The target was restriction endonuclease subunit R from a Crocinitomicaceae bacterium.

Target sequence: MATETNQAWVQIGEQRLPQLNLPPFAANFRTSDKRNEIKCLSRKKFVALEPEEWVRQHWLHHLSQALNYPLGLISVEHPLNLNGMTRRADIICHDRQGQALLMVECKRHDVPLSKAVLDQILRYHLALKTPTILISNGMQHQAFSAGTNGFEALDFLPLYPKNAEK

Starting minibinder: ETLAQAVVRELRKRGIRVITRGELKDLVREVAREKRLTGVDVDAVAEEVIYILRMFLPNFRLEGSGDDQIIDSPPGPFSKYNQ

The predicted pose of the binder on its target:
Amino acid sequence: MATETNQAWVQIGEQRLPQLNLPPFAANFRTSDKRNEIKCLSRKKFVALEPEEWVRQHWLHHLSQALNYPLGLISVEHPLNLNGMTRRADIICHDRQGQALLMVECKRHDVPLSKAVLDQILRYHLALKTPTILISNGMQHQAFSAGTNGFEALDFLPLYPKNAEK
Amino acid sequence: ETLAQAVVRELRKRGIRVITRGELKDLVREVAREKRLTGVDVDAVAEEVIYILRMFLPNFRLEGSGDDQIIDSPPGPFSKYNQ
């Protein structure tokens, strides 16, 4: 993966996006009169190539290609109803029984992952009871497992569990 | 879990923060042996371990090259977040 750190993906037309701390992938770009677009791996359509979307696409490729999460069980920008309020989760990975296994919150690369930001996101996700939560700005990644008394930091994300396929 | 993930877990279990690349490769061989794996590309697994540590540890540092390369993997600022 280090051999792809200087790929031309950093400059797309007039737009400049950083090389992230994630494995590179063969992105499918498109330029229209109004904007640069990137094909979303999960949604199967071109979407605006914004800094947060750049992070999201890197994670979608990493989750499906390196961590074996079935692409068809990954939802992007999934609507959630929390106490009558409509919210959206950036990425949710499910098992074949429809249970959430992993949630990823993507931020654009220049948003620091401060303690205050992590506290807010993790407090929000406690109500969703997702067993694993990742918060990422593409440069830093913080993974947590949810327990009965809060969150514990993880050193890596779990693979898609083999038993979930049975 | 992959072999690389098992090695990361073992590093943390043993409390190893600083290790050379050569020592990491020895640990890869040890974990592979315990799992009865043969034909393991030890260099490739060591690189995967380094990549995992670099992704998840903001103060991760590499210094030098080859088997004497020093891998410094201090815990992140949020390793005790569950308080």
């Amino acid at each position: 993966m280090a051999t792809e750190t200087n790929q031309a993906w950093v400059q797309i037309g007039e737009q400049r996006l950083p090389q992230l701390n994630l494995p590179p992938f063969a992105a499918n770009f498109r330029t229209s009169d109004k904007r640069n677009e990137i094909k979303c791996l999960s949604r199967k359509k071109f979407v605006a190539l914004e800094p947060e979307e750049w992070v999201r696409q890197h994670w979608l490729h990493h989750l499906s290609q390196a961590l074996n999460y079935p692409l068809g069980l990954i939802s992007v920008e999934h609507p959630l109803n929390l106490n009558g309020m409509t919210r959206r989760a950036d990425i949710i990975c499910h098992d074949r029984q429809g249970q959430a296994l992993l949630m990823v919150e993507c931020k654009r690369h220049d948003v620091p992952l401060s303690k205050a930001v992590l506290d807010q996101i993790l407090r929000y996700h406690l109500a969703l009871k997702t067993p694993t939560i990742l918060i990422s700005n593409g440069m830093q990644h913080q993974a947590f497992s949810a327990g009965t008394n809060g969150f514990e930091a993880l050193d890596f994300l779990p693979l898609y569990p083999k038993n979930a396929e049975k | 879990e992959t072999l690389a993930q098992a090695v990361v877990r073992e590093l943390r279990k043993r409390g190893i923060r600083v290790i050379t690349r050569g020592e990491l490769k020895d640990l890869v061989r040890e974990v592979a042996r315990e799992k009865r794996l043969t034909g393991v590309d030890v260099d490739a697994v060591a690189e995967e371990v380094i990549y995992i540590l670099r992704m998840f540890l903001p103060n991760f540092r590499l210094e030098g090259s080859g088997d004497d390369q020093i891998i410094d993997s201090p815990p992140g600022p949020f390793s005790k977040y569950n308080q």

All structures and binding effects here were predicted by a model, and experiments might show something different.

The first mutant changed the binder's Pro58 to Ile, at a loop position that grazed the target's Gln140. It came out far behind the starting design in the prediction, so that design remained the template, the best so far and the basis for the next edit. The mutant could not be placed reliably on the target. Proline restricts the backbone, so its value may have lain in shaping the loop.

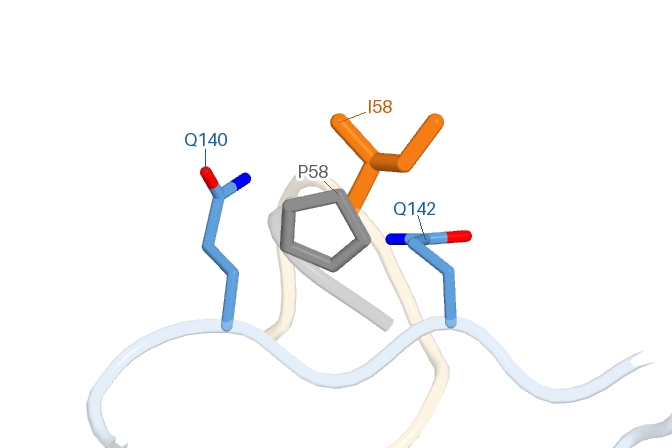
Pro58 to Ile, overlaid on the template's pose, with the old side chain gray, the new one orange, and target residues Gln140 and Gln142 blue. Dashes in these pictures mark polar contacts in a single prediction; the text goes by what most predictions agree on, which may be fewer bonds.

Next came Glu1 to Arg, at the binder's N terminus, which lightly touched the target's Phe156 and Leu159. Predicted affinity fell sharply. No dependable bound arrangement emerged, and the glutamate's faint contacts did not explain why reversing its charge cost so much.

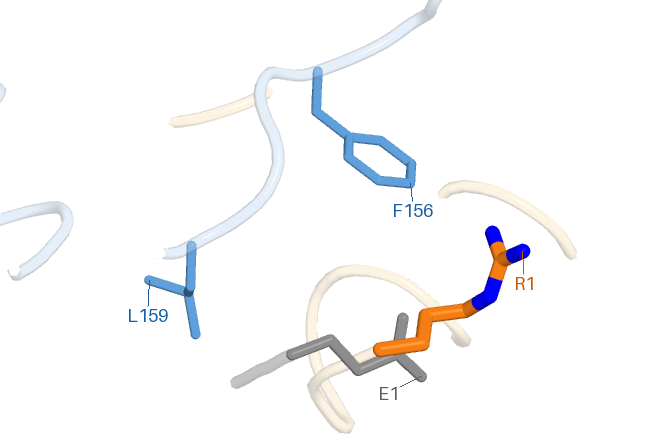
Glu1 to Arg, beside target residues Phe156 and Leu159.

In the binder's first helix, Arg12 lay against the target's Asp155 and formed a salt bridge with it. Changing Arg12 to Ile put the mutant far behind in the prediction. Its position on the target became uncertain, probably because a short, nonpolar side chain could not pair with the aspartate's charge.

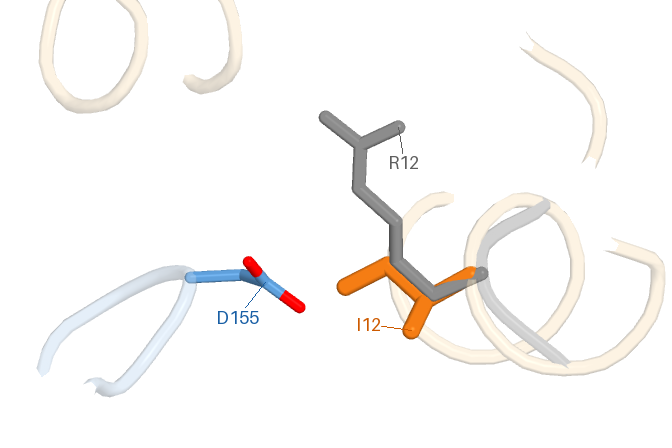
Arg12 to Ile, overlaid on the template's pose near target Asp155.

Another mutant combined Phe56 to Gln with Asn82 to Lys. Phe56, in the binder's third helix, rested against the target's His141, Asp155 and Phe156, while Asn82, in the binder's tail loop, had no lasting contact. Predicted affinity dropped steeply, and no convincing complex formed. Loss of the aromatic ring was a plausible cause, though the two edits could not be separated.

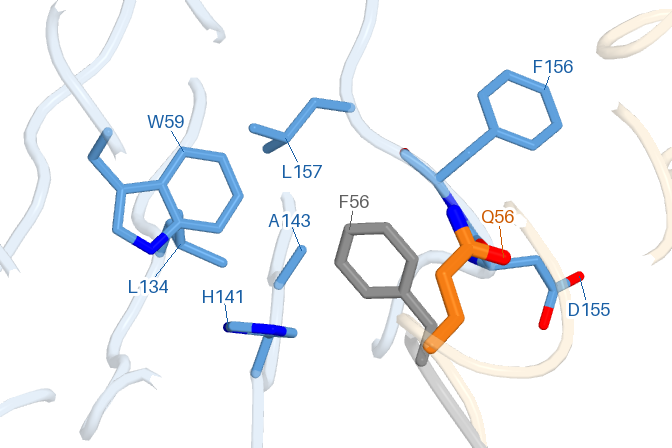
Phe56 to Gln, overlaid on the template's pose among target residues including His141, Asp155 and Phe156.

Phe56 to Tyr was then paired with Phe78 to Ser. In the binder's tail, Phe78 lay against the target's Ser114, Lys115, Leu118 and Gln142. This mutant came out behind in the prediction. Tyr56 kept the old ring's contacts and added a hydrogen bond to the backbone of target Leu157, whereas Ser78 held no steady contact. That suggested, without isolating it, that removing the ring at 78 was the costly part.

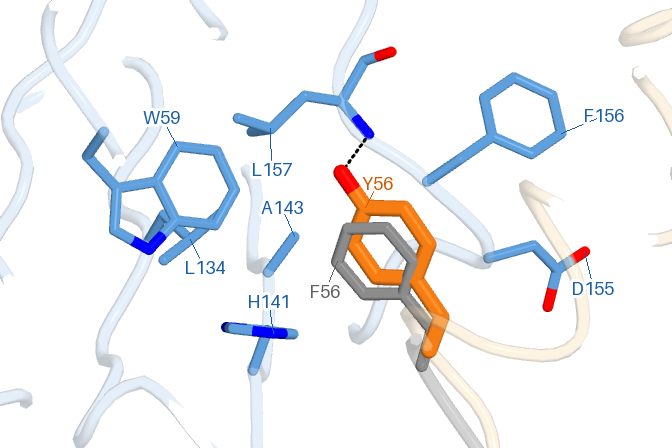
Phe56 to Tyr, with target residues including His141, Phe156 and Leu157.

Asn82 to Arg changed just the tail position that had lacked a steady partner. Predicted affinity rose, and this mutant became the template. Arg82 itself only brushed the target's Lys115, but binder Pro58 now settled against target Gln140, and binder Gln83 hydrogen-bonded to the backbone of target Asp119. The benefit may have been indirect, through a shift in how the tail sat.

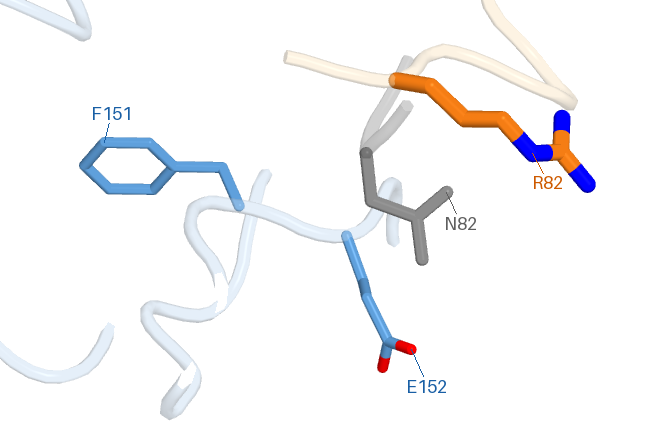
Asn82 to Arg, with target residues Phe151 and Glu152.

Next door, Gln83 to Leu replaced the C-terminal residue that made the bond to target Asp119. The mutant came out ahead in the prediction and took over as template. Leu83 nestled against the target's Leu122 and Arg123, and its backbone hydrogen-bonded to that of target Phe151. A hydrophobic side chain probably suited this stretch of target helix, where leucine and the stem of arginine offered nonpolar surface.

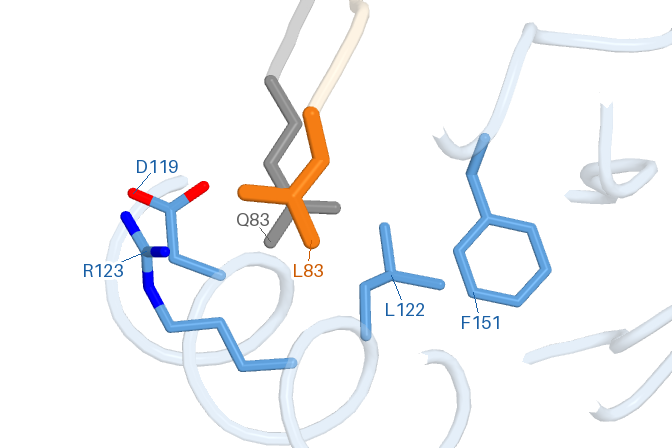
Gln83 to Leu, with target residues Asp119, Leu122, Arg123 and Phe151.

Phe60 to Arg altered a binder loop residue that had no regular contact with the target. The prediction put it far behind the template, with no trustworthy placement. Interface contacts did not account for this; the phenylalanine may have supported the binder's own fold.

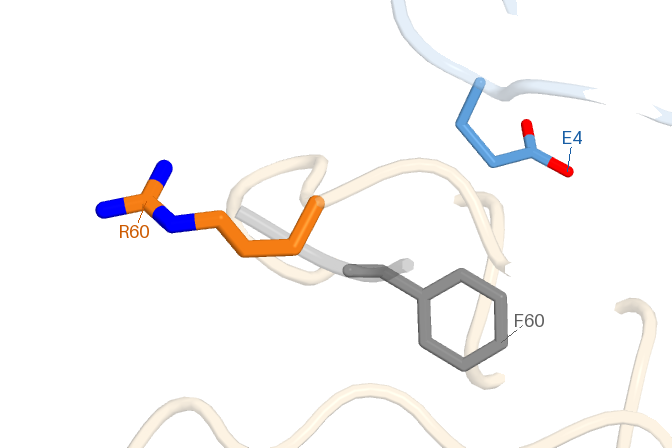
Phe60 to Arg, overlaid on the template's pose, with target Glu4.

Gln5 to Phe came together with Phe78 to Asn. Gln5, in the first helix, leaned on target Phe156 and hydrogen-bonded to the backbone of target Leu157, while Phe78 touched the target's Lys115, Leu118 and Gln142. Predicted affinity fell a long way, and the model found no secure binding arrangement. One edit removed a hydrogen-bonding side chain and the other a broad nonpolar one, so either could have been responsible.

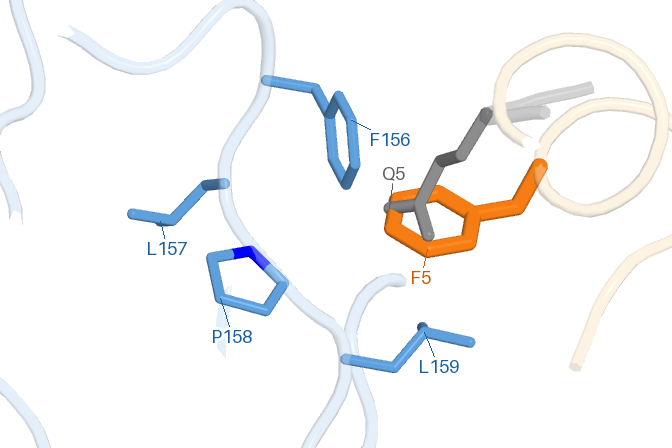
Gln5 to Phe, beside target residues Phe156 through Leu159.

Leu83 to Phe enlarged the binder residue that rested on the target's Leu122 and Arg123. In the prediction, it finished behind the template. The ring reached the target's Asp119, Leu122, Arg123, Leu126 and Phe151, but the backbone hydrogen bond to Phe151 disappeared, as did the contact of binder Pro58 with target Gln140. The extra bulk likely displaced the tail, outweighing the broader contact.

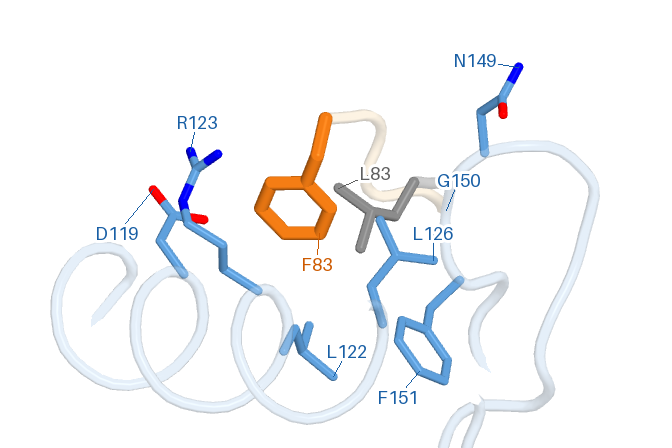
Leu83 to Phe, with the old binder overlaid on the new pose near target Leu122, Arg123, Leu126 and Phe151.

Also in the tail, Ser79 to Tyr was combined with Tyr81 to His. Ser79 skimmed target Ala153, while Tyr81 hydrogen-bonded to target Asp119 and lay against it, Leu122 and Phe144. A large fall in predicted affinity followed. Tyr79 only grazed target Asp155, His81 only grazed target Ala153, and binder Leu83 shifted from target Arg123 onto Phe151. The smaller histidine probably could not replace tyrosine's ring and hydroxyl, although the edit at 79 may have contributed.

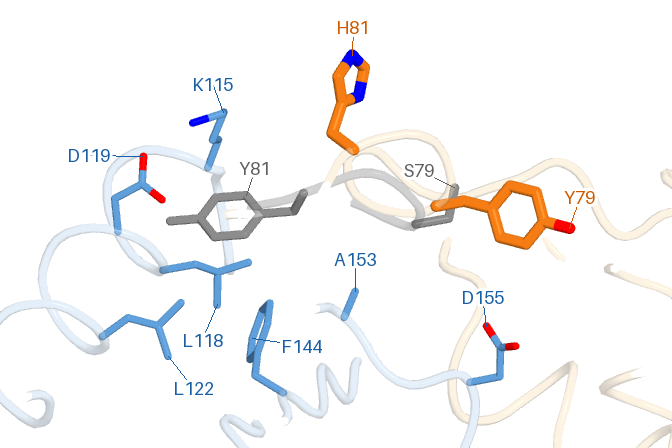
Ser79 to Tyr and Tyr81 to His, with target residues including Asp119, Phe144, Ala153 and Asp155.

The next mutant carried Glu1 to Met and Met55 to Thr. Glu1 brushed target Phe156, and Met55, in the third helix, sat among the target's Leu22, Trp59, His62 and His141. It landed far behind in the prediction. Met1 found no steady partner, and Thr55 made only a backbone hydrogen bond to target Asn21. Binder Arg54 lost its own bond to Asn21, and binder Pro58 left target Gln140. Threonine was probably too short to fill methionine's largely aromatic pocket, though that edit was not tested alone.

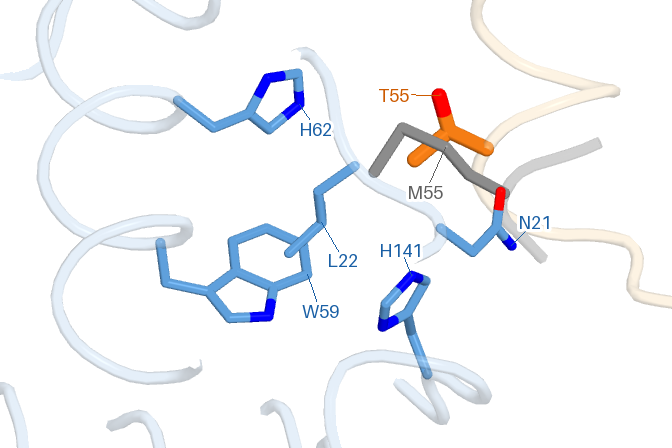
Met55 to Thr, with target residues Asn21, Leu22, Trp59, His62 and His141.

Tyr51 to Arg and Tyr81 to Gln changed a third-helix residue resting on target Pro23 and the tail residue that engaged the target's Asp119, Leu122 and Phe144. Predicted affinity fell. Arg51 still touched Pro23, but Gln81 traded the tyrosine's contacts for a backbone-to-backbone hydrogen bond with target Ala153, and binder Leu83 moved from target Arg123 to Phe144. Losing Tyr81 again seemed the likelier cause, though again it came with another edit.

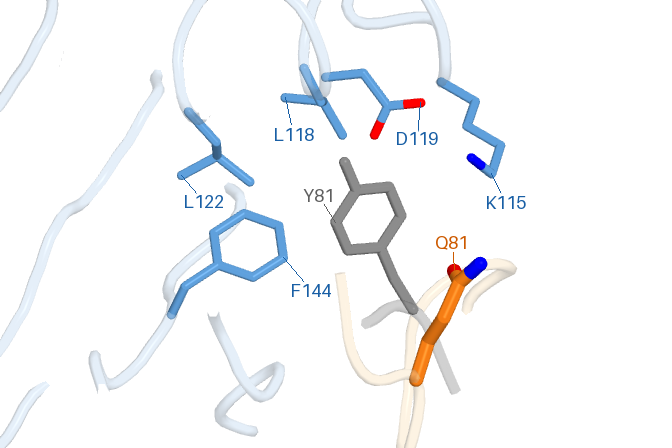
Tyr81 to Gln, with target residues including Asp119, Leu122 and Phe144.

Tyr51 to Glu was paired with Leu57 to Lys. Tyr51 rested on target Pro23, while Leu57, in the loop after the third helix, had no persistent contact. The pair came out ahead in the prediction and was carried into the template. Glu51 only skimmed the target's Pro23 and His62, and binder Pro58 lost its contact with target Gln140, but Lys57 formed a salt bridge with target Asp155. That charge pairing was a plausible source of the gain, although neither edit was tried alone.

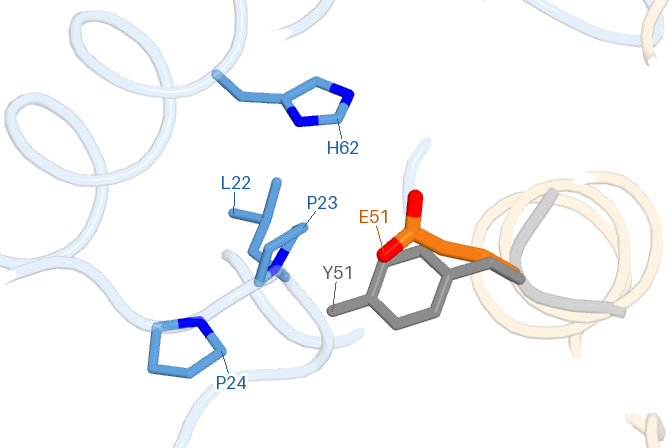
Tyr51 to Glu, with target residues Leu22, Pro23, Pro24 and His62.

Back in the first helix, Arg9 to Glu accompanied Arg12 to Tyr. Arg9 lightly touched target Phe156, and Arg12 held its salt bridge to target Asp155. Predicted affinity fell heavily, leaving no reliable picture of the complex. As with isoleucine, losing the positive charge at 12 probably hurt, and a new negative charge near Asp155 may have added to the cost.

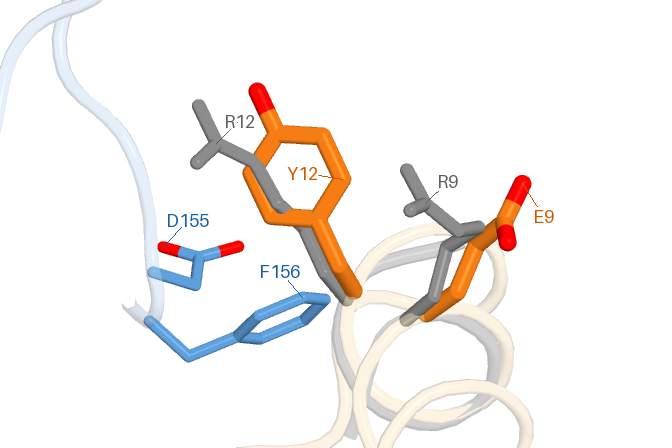
Arg9 to Glu and Arg12 to Tyr, overlaid on the template's pose near target Asp155 and Phe156.

The best design overall therefore carried Tyr51 to Glu, Leu57 to Lys, Asn82 to Arg and Gln83 to Leu. It came out far ahead of the start in the prediction, with a confidently modelled interface in which binder Arg82 now formed a salt bridge with target Glu152.

Final sequence: ETLAQAVVRELRKRGIRVITRGELKDLVREVAREKRLTGVDVDAVAEEVIEILRMFKPNFRLEGSGDDQIIDSPPGPFSKYRL

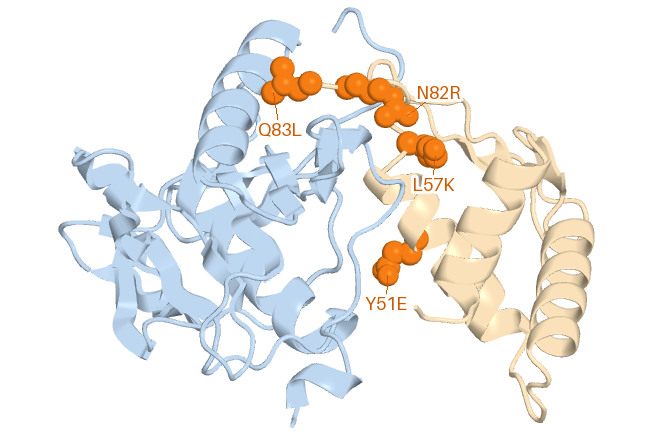
The final complex, with the target pale blue, the binder pale orange, and the side chains that differ from the start as orange spheres.

Against this target, the predictions favored well-fitted hydrophobic contacts supported by positive charges. The third helix supplied a long, flexible Met55 for the target's pocket around Trp59 and His141, and an aromatic Phe56 beside target Phe156. At the N-terminal end, binder Thr2 met target Leu159, while Gln5 and Val8 covered target Phe156, with Gln5 also bonding to the target's backbone. In the tail, the favored residues were an aromatic Phe78, Tyr81 with its hydrogen bond to target Asp119, and a medium-sized nonpolar Leu83 against target Leu122. Basic side chains suited the target's acids, with Arg12 and Lys57 facing Asp155 and Arg82 facing Glu152.

The predictions argued against removing the charge at binder position 12 or enlarging Leu83 to a ring and, on the evidence of paired edits, against smaller polar residues at 55, 56, 78 and 81. They also favored keeping the binder's Glu1, Pro58 and Phe60, where single edits were very costly despite little or no contact with the target.